Q: Which surface of the target does this nanobody cover?

A: The target is a bacterial addiction module antidote protein of the HigA family, and the nanobody covers a mostly helical patch where hydrophobic side chains lie among acidic ones. All structures and outcomes here are computed predictions rather than measurements.

Q: Here is the target sequence: MARNENRRPPVHPGEILKHDFLEELEVTPYRLAKDIHVPTNRITGIVNETRAITADTALRLGRYFGTSAEMWLNLQSDYELELVRRQHGSDIDKIAAFG

And here is the starting nanobody: EVQLVESGGGLVQAGDSLRLSCTASGRTSSIYLMAWFRQAPGKEREFVSVILNGRIVLDYADSVRGRFSISADSAKNTVYLQMNSLKPEDTAVYYCAVAGKGRIRGFPREEPYEHWGQGTQVTVSS

Predicted structure:
């Protein structure tokens, strides 16, 4: 199995949307936004990795691309956890477990 | 070339648990998706679960969600399927499959998967 490099930024779900969906299907962010009935800046924000995928967006992407909404939310959750671990992991590790 | 070997199948009773393994060898650096599929007698092969980069669980089929869990050990090039609360309807040959980058959109279908294992039989009696 392939492994992520330790020094790379965490994988934002926008990277998956951009490379594995939009580029592969030749769908522009504008066309996607139009077809799923959201403002274009929601899609460009996700693709540019400045905006999170919400439940609303995940449901629309799932319907449009034939995936589950859970796929998109799992990508988002993994990104958020990884980001926090890299930024604050040592501080978090100092927390004593309850009990 | 990638080779896949499944193991861990067997005969169990309804309610039991079983863990399947799939070990990849060969040119494993190209693997992006690892998935489990299953084929019950007289039915088409169906998607069960998929993991991205050995870390991110992307999805489960609705019929197994909450009962099955996919995981990986990247050091061993191995993916696992933990199957809990087994039912007779889970009786099937379970297959491991892998796909490279550029194939993620099609993950619930067989078409994107470039290499498949031989399968391992799971039989759940009532």
């Amino acid at each position: 199995m392939a492994r992520n490099e330790n020094r790379r930024p965490p994988v934002h779900p926008g990277e998956i949307l951009k490379h594995d969906f939009l580029e592969e299907l030749e769908v522009t962010p504008y066309r996607l936004a139009k077809d799923i009935h959201v403002p274009t800046n929601r899609i460009t924000g996700i693709v540019n990795e400045t905006r999170a995928i919400t439940a609303d967006t995940a449901l629309r992407l799932g319907r449009y691309f034939g995936t589950s909404a859970e796929m998109w939310l799992n990508l988002q959750s993994d990104y958020e956890l990884e980001l926090v671990r890299r930024q604050h992991g040592s501080d978090i590790d100092k927390i004593a477990a309850f009990g | 070339e990638v080779q896949l070997v499944e193991s861990g199948g067997g005969l169990v009773q309804a309610g039991d648990s079983l863990r399947l393994s799939c070990t990849a060898s060969g040119r494993t650096s190209s693997i992006y998706l690892m998935a489990w599929f299953r084929q019950a007698p007289g039915k088409e092969r169906e998607f069960v679960s998929v993991i991205l980069n050995g870390r991110i669980v992307l999805d489960y089929a609705d019929s197994v969600r909450g009962r099955f869990s996919i995981s990986a050990d990247s050091a061993k090039n191995t993916v696992y399927l933990q199957m809990n609360s087994l039912k007779p309807e889970d009786t099937a040959v379970y297959y491991c499959a892998v796909a490279g980058k550029g194939r993620i959109r099609g993950f619930p279908r067989e078409e994107p998967y470039e290499h498949w294992g031989q399968g391992t039989q799971v039989t759940v009696s009532s």

With each chain numbered sequentially, not by an antibody scheme, where do they meet?

A: In the binder's CDR1, Y32 hydrogen bonds to target D20. In CDR2, R55 forms a salt bridge with target D78, I56 and L58 both rest on target L75, and the V57 backbone and D59 hydrogen bond to target N74 and S68, respectively. In CDR3, I104, R105 and F107 together cover target D20, F21, L25 and M71. Each mutant is compared with the working design, the best so far.

Q: What does I56R in CDR2 do?

A: It is predicted to be harmful. I56 lies against target L75 and D78, whereas the arginine mutant cannot be placed reliably on the target. Arginine could in principle pair with D78, but a compact hydrophobic side chain seems to suit this spot better.

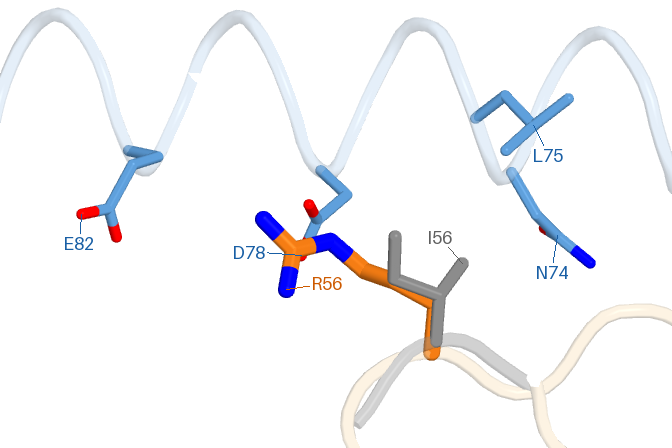
I56R overlaid on the earlier pose, with the old side chain in gray, the new one in orange and target N74, L75, D78 and E82 in blue. Throughout, dashed lines are the polar contacts of just the one model drawn; the discussion ignores those that don't recur across predictions.

Q: How does G102W in CDR3 fare?

A: The predicted effect is negative. G102 only grazes target D20 and E24, and with tryptophan the binder's position becomes uncertain. Glycine takes up little room and permits unusual backbone angles, and the loop may depend on either property.

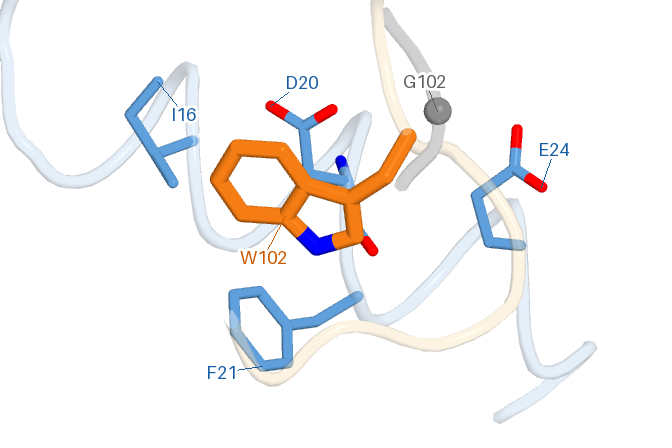
G102W overlaid on the earlier pose, near target I16, D20, F21 and E24.

Q: What about Y32I in CDR1?

A: This substitution is predicted to be harmful. Y32 hydrogen bonds to target D20, and the mutant has no dependable pose. An isoleucine side chain is shorter and cannot donate a hydrogen bond, which may explain the loss.

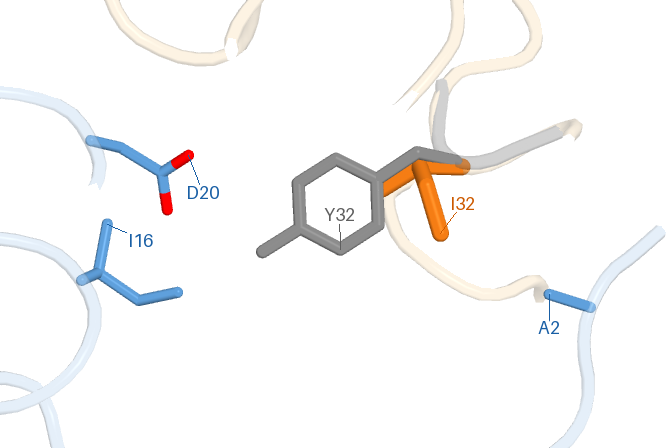
Y32I overlaid on the earlier pose, near target A2, I16 and D20.

Q: And S29H, also in CDR1?

A: It is predicted to be harmless, but brings no gain and is not kept. Neither serine nor histidine makes lasting contact with the target here.

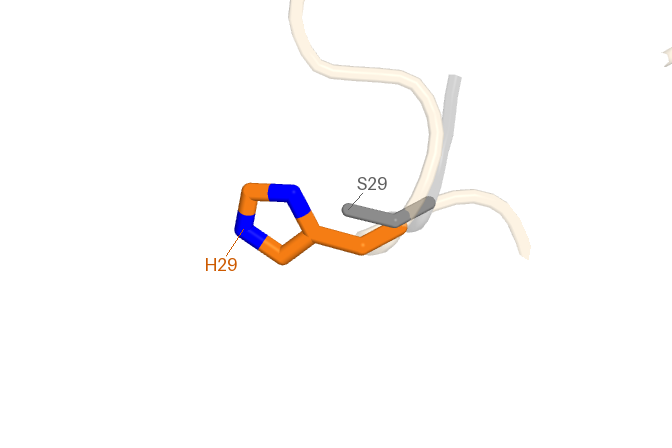
S29H, with no target residue close enough to draw.

Q: What happens with P108T in CDR3?

A: The predicted effect is neutral, so the starting sequence remains the working design. Neither residue steadily engages the target, and the loop apparently manages without proline's rigid ring.

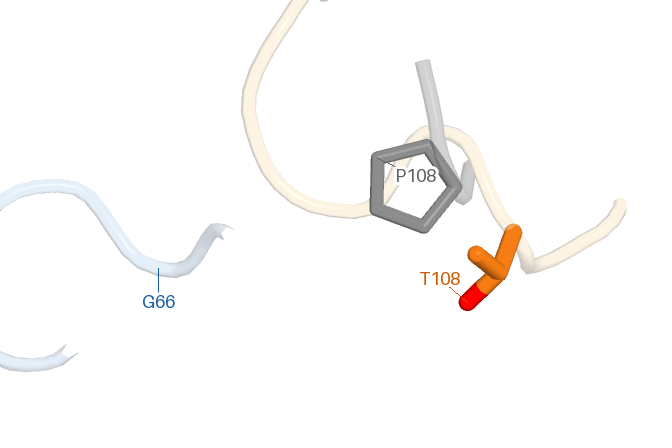
P108T, shown with target G66.

Q: What comes of F107Y in CDR3?

A: It is predicted to be helpful, and this mutant becomes the working design. F107 rests on target M71, while tyrosine keeps that contact and also reaches T67. Elsewhere, binder L58 gains a backbone hydrogen bond to target N74, and framework R65 settles against target E70. The added hydroxyl probably suits the polar loop beside M71, while the ring preserves the hydrophobic packing.

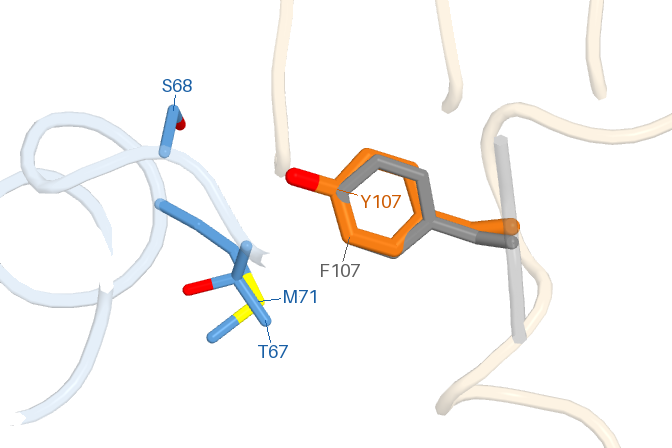
F107Y beside target T67, S68 and M71.

Q: How does V57I in CDR2 compare?

A: The prediction is neutral, and valine stays. In the working design V57 only brushes target N74, as does isoleucine, so the extra carbon seems to find little to do. Neighboring I56 loses its contact with target L75 at no evident cost.

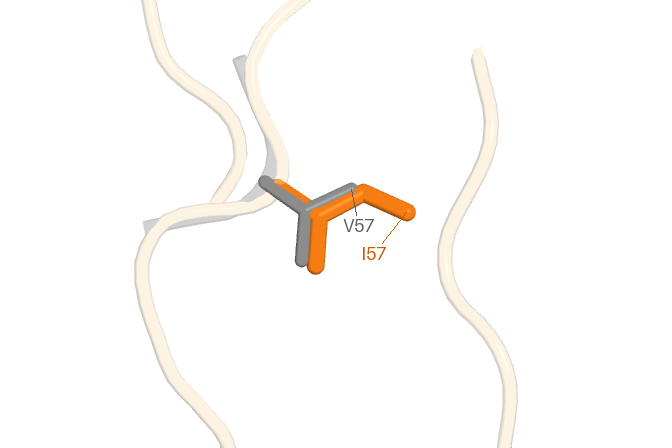
V57I, with no target residue near enough to show.

Q: What does G102E in CDR3 do?

A: Its predicted effect is negative. Glycine lightly touches target D20, but glutamate finds no stable partner and the binder shifts. R55 loses its salt bridge to target D78, and I56 moves from target L75 and D78 onto I16. Charge repulsion may contribute, though the tryptophan result suggests that losing glycine is itself a problem.

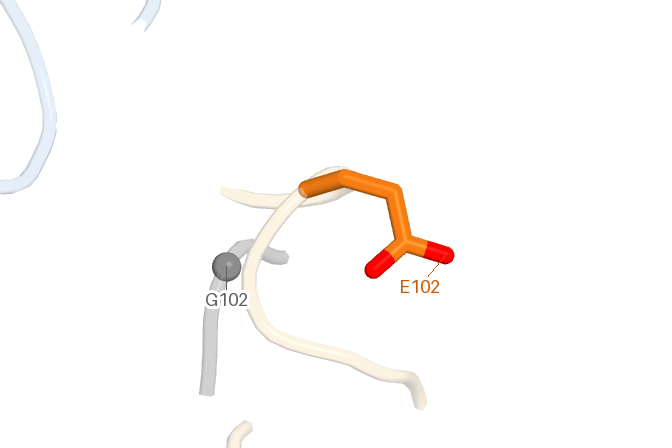
G102E, with no target residue within drawing range.

Q: And L58I in CDR2?

A: That mutant is predicted to be harmful. Both residues sit against target M71 and L75 and make the backbone hydrogen bond to N74, so the contacts do not explain the difference. Branching closer to the backbone might make isoleucine a poorer fit.

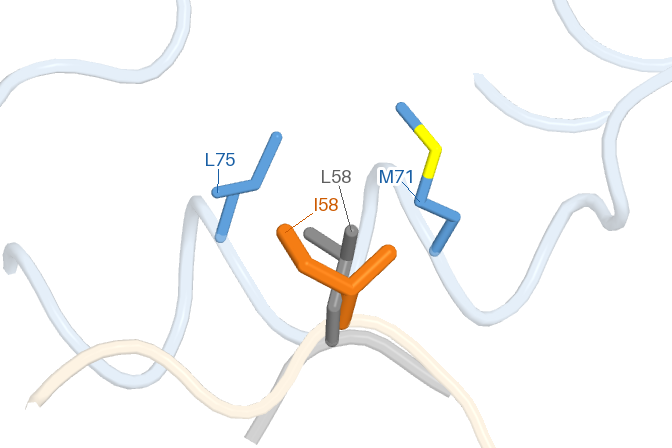
L58I beside target M71 and L75.

Q: What is the outcome of I104D in CDR3?

A: The predicted effect is strongly negative. In the working design I104 leans on target D20, and with aspartate no trustworthy pose emerges. The substitution removes hydrophobic surface and puts a negative charge near an acidic residue, both plausible costs.

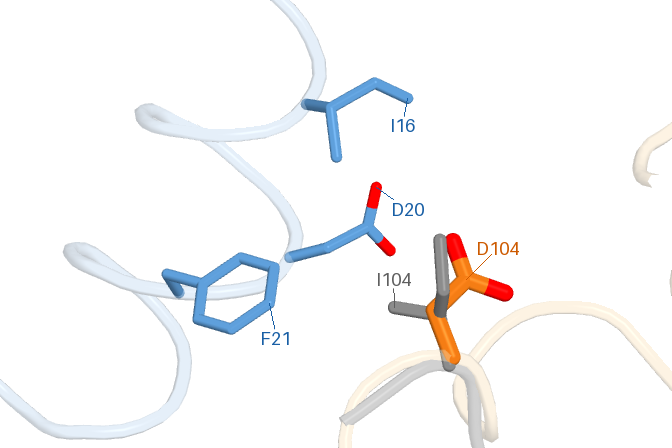
I104D overlaid on the earlier pose, near target I16, D20 and F21.

Q: How about D59L in CDR2?

A: It is predicted to be harmless, though it is not carried forward. The hydrogen bond from D59 to target S68 gives way to leucine packing against T67 and S68. The binder also adopts a different pose, so this may be more than a local trade of one contact for another.

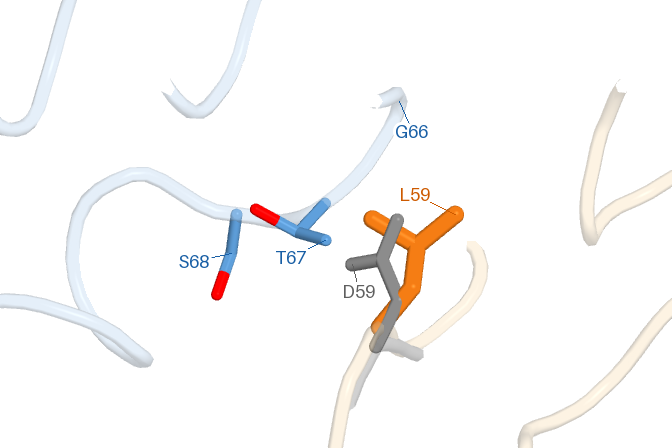
D59L near target G66, T67 and S68, with the old binder overlaid on the new pose.

Q: What does I104L in CDR3 do?

A: The predicted effect is positive, and leucine joins Y107 in the working design. Where isoleucine rests on target D20, leucine reaches both D20 and F21, and binder Y32 now packs against D20 too. The two side chains are isomers, so the gain probably comes from shape: leucine branches farther out, which may present its methyl groups better to the aromatic ring.

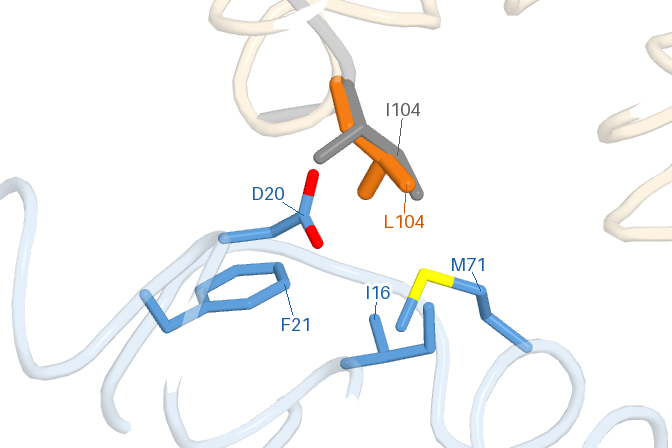
I104L among target I16, D20, F21 and M71.

Q: And R105W, next to it in CDR3?

A: This substitution is predicted to be helpful and is carried forward. Arginine lies along target F21 and L25 without forming a salt bridge. Tryptophan keeps those contacts and adds E24, while binder D59 gains contact with target M71. A broad aromatic ring likely covers this hydrophobic surface better than a flexible, charged chain.

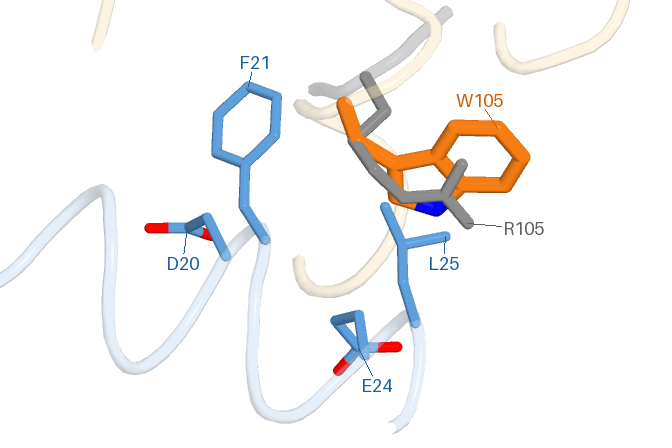
R105W beside target D20, F21, E24 and L25.

Q: What happens with L58W in CDR2?

A: It is predicted to be very harmful. Tryptophan retains leucine's contacts with target M71 and L75 and extends to I16 and F21, but the backbone hydrogen bond to N74 disappears. Binder R55 also loses its salt bridge with target D78, and L104 its contact with target I16. The large ring seems to win its new contacts by crowding out others.

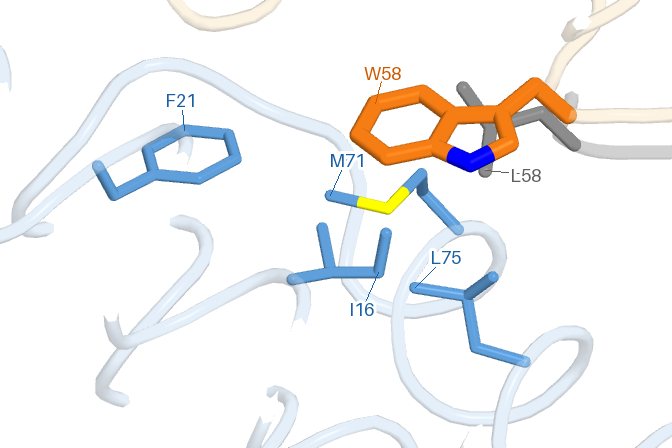
L58W among target I16, F21, M71 and L75.

Q: How does G102K in CDR3 fare?

A: A large negative effect is predicted. Glycine just skims target E24, while lysine holds no contact despite the acidic residues nearby. The binder shifts, and its D59 comes away from target M71. With aromatic, acidic and basic replacements all faring worse, the likely requirement is glycine's small size or backbone freedom.

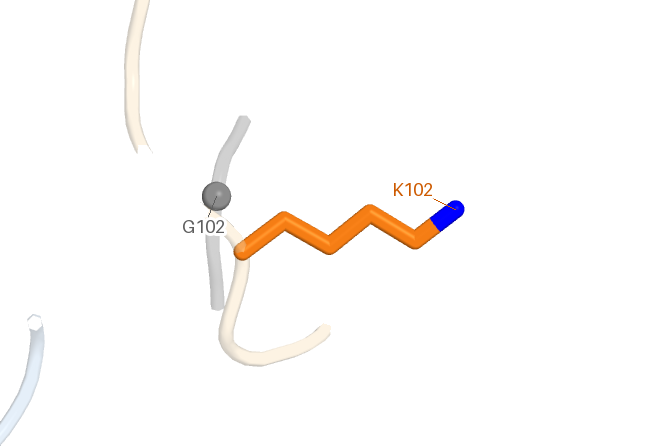
G102K, with the old binder overlaid on the new pose and no target residue close enough to draw.

Q: What about R55F in CDR2?

A: The predicted effect is neutral, so R55 stays. Arginine forms a salt bridge with target D78 but also sits near the positive charge of target R8. Phenylalanine gives up the bridge and rests against R8. The lost attraction may be offset by the new packing and the relief from repulsion.

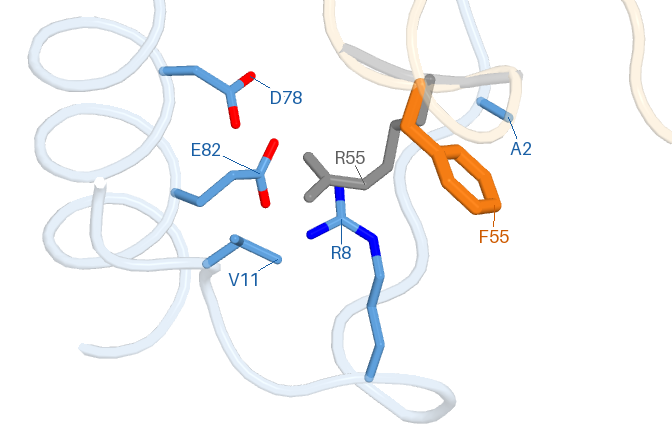
R55F with target A2, R8, V11, D78 and E82.

Q: What comes of Y32R in CDR1?

A: It is predicted to be harmless, and the working design keeps tyrosine. The hydrogen bond and packing between Y32 and target D20 become a salt bridge, while binder D59 loses contact with target M71. Taken with Y32I, this suggests that the position needs a side chain able to reach D20 with a hydrogen bond donor.

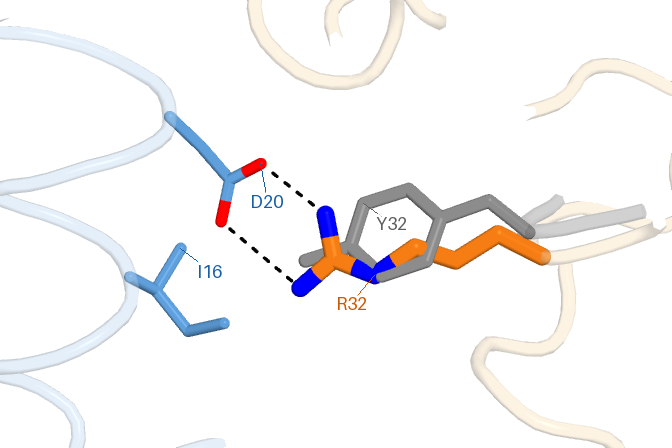
Y32R beside target I16 and D20.

Q: And L104N in CDR3?

A: This mutant is predicted to be very harmful. Leucine nestles against target I16, D20 and F21, whereas asparagine keeps no steady contact. The pose shifts and CDR2 suffers too: R55 and I56 lose their contacts with target D78, and L58 its hydrogen bond to target N74. Since asparagine is uncharged, lost hydrophobic packing may be the cause it shares with I104D.

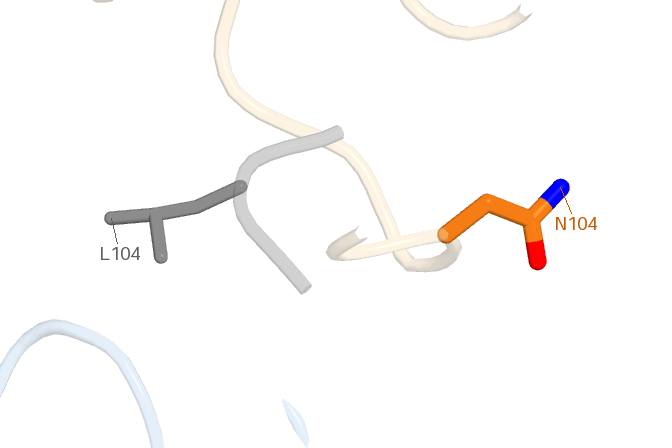
L104N, with the old binder overlaid on the new pose and no target residue near enough to show.

Q: Which design comes out best overall?

A: The one carrying I104L/R105W/F107Y, all in CDR3. It is predicted to be far better than the start, and its interface is modelled with confidence.

Its sequence is: EVQLVESGGGLVQAGDSLRLSCTASGRTSSIYLMAWFRQAPGKEREFVSVILNGRIVLDYADSVRGRFSISADSAKNTVYLQMNSLKPEDTAVYYCAVAGKGRLWGYPREEPYEHWGQGTQVTVSS

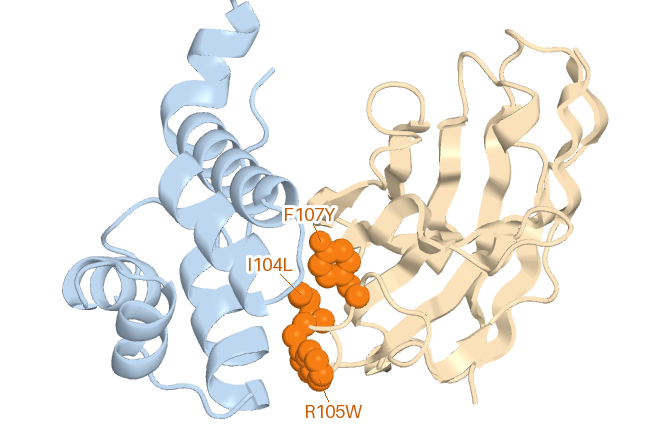
The whole final complex, with the target in pale blue, the binder in pale orange and the I104L/R105W/F107Y side chains as orange spheres.

Q: What does this target want from a binder?

A: The predictions favor well-fitted hydrophobic side chains over target I16, F21, L25, M71 and L75, with polar partners for the residues around them. In the binder's CDR3, that means leucine at 104 against target I16, D20 and F21, and tryptophan at 105 across F21, E24 and L25. Tyrosine at 107 covers target T67 and M71 and, in the final model, hydrogen bonds to the backbone of S68.

In CDR2, they favor keeping I56 against target V11 and D78, and L58 against M71 and L75 with its backbone hydrogen bond to N74. In CDR1, position 32 does best with a donor for target D20, either tyrosine or arginine. Binder positions 29, 55, 57, 59 and 108 each tolerate the one replacement tried, without gain.

The predictions argue against a polar residue at binder position 104, replacing G102, and either isoleucine or tryptophan at 58. They also give no support to adding positive charge simply because the surface is acidic, as R56 and K102 both fare worse. The predicted gains come from extending packing that is already in place.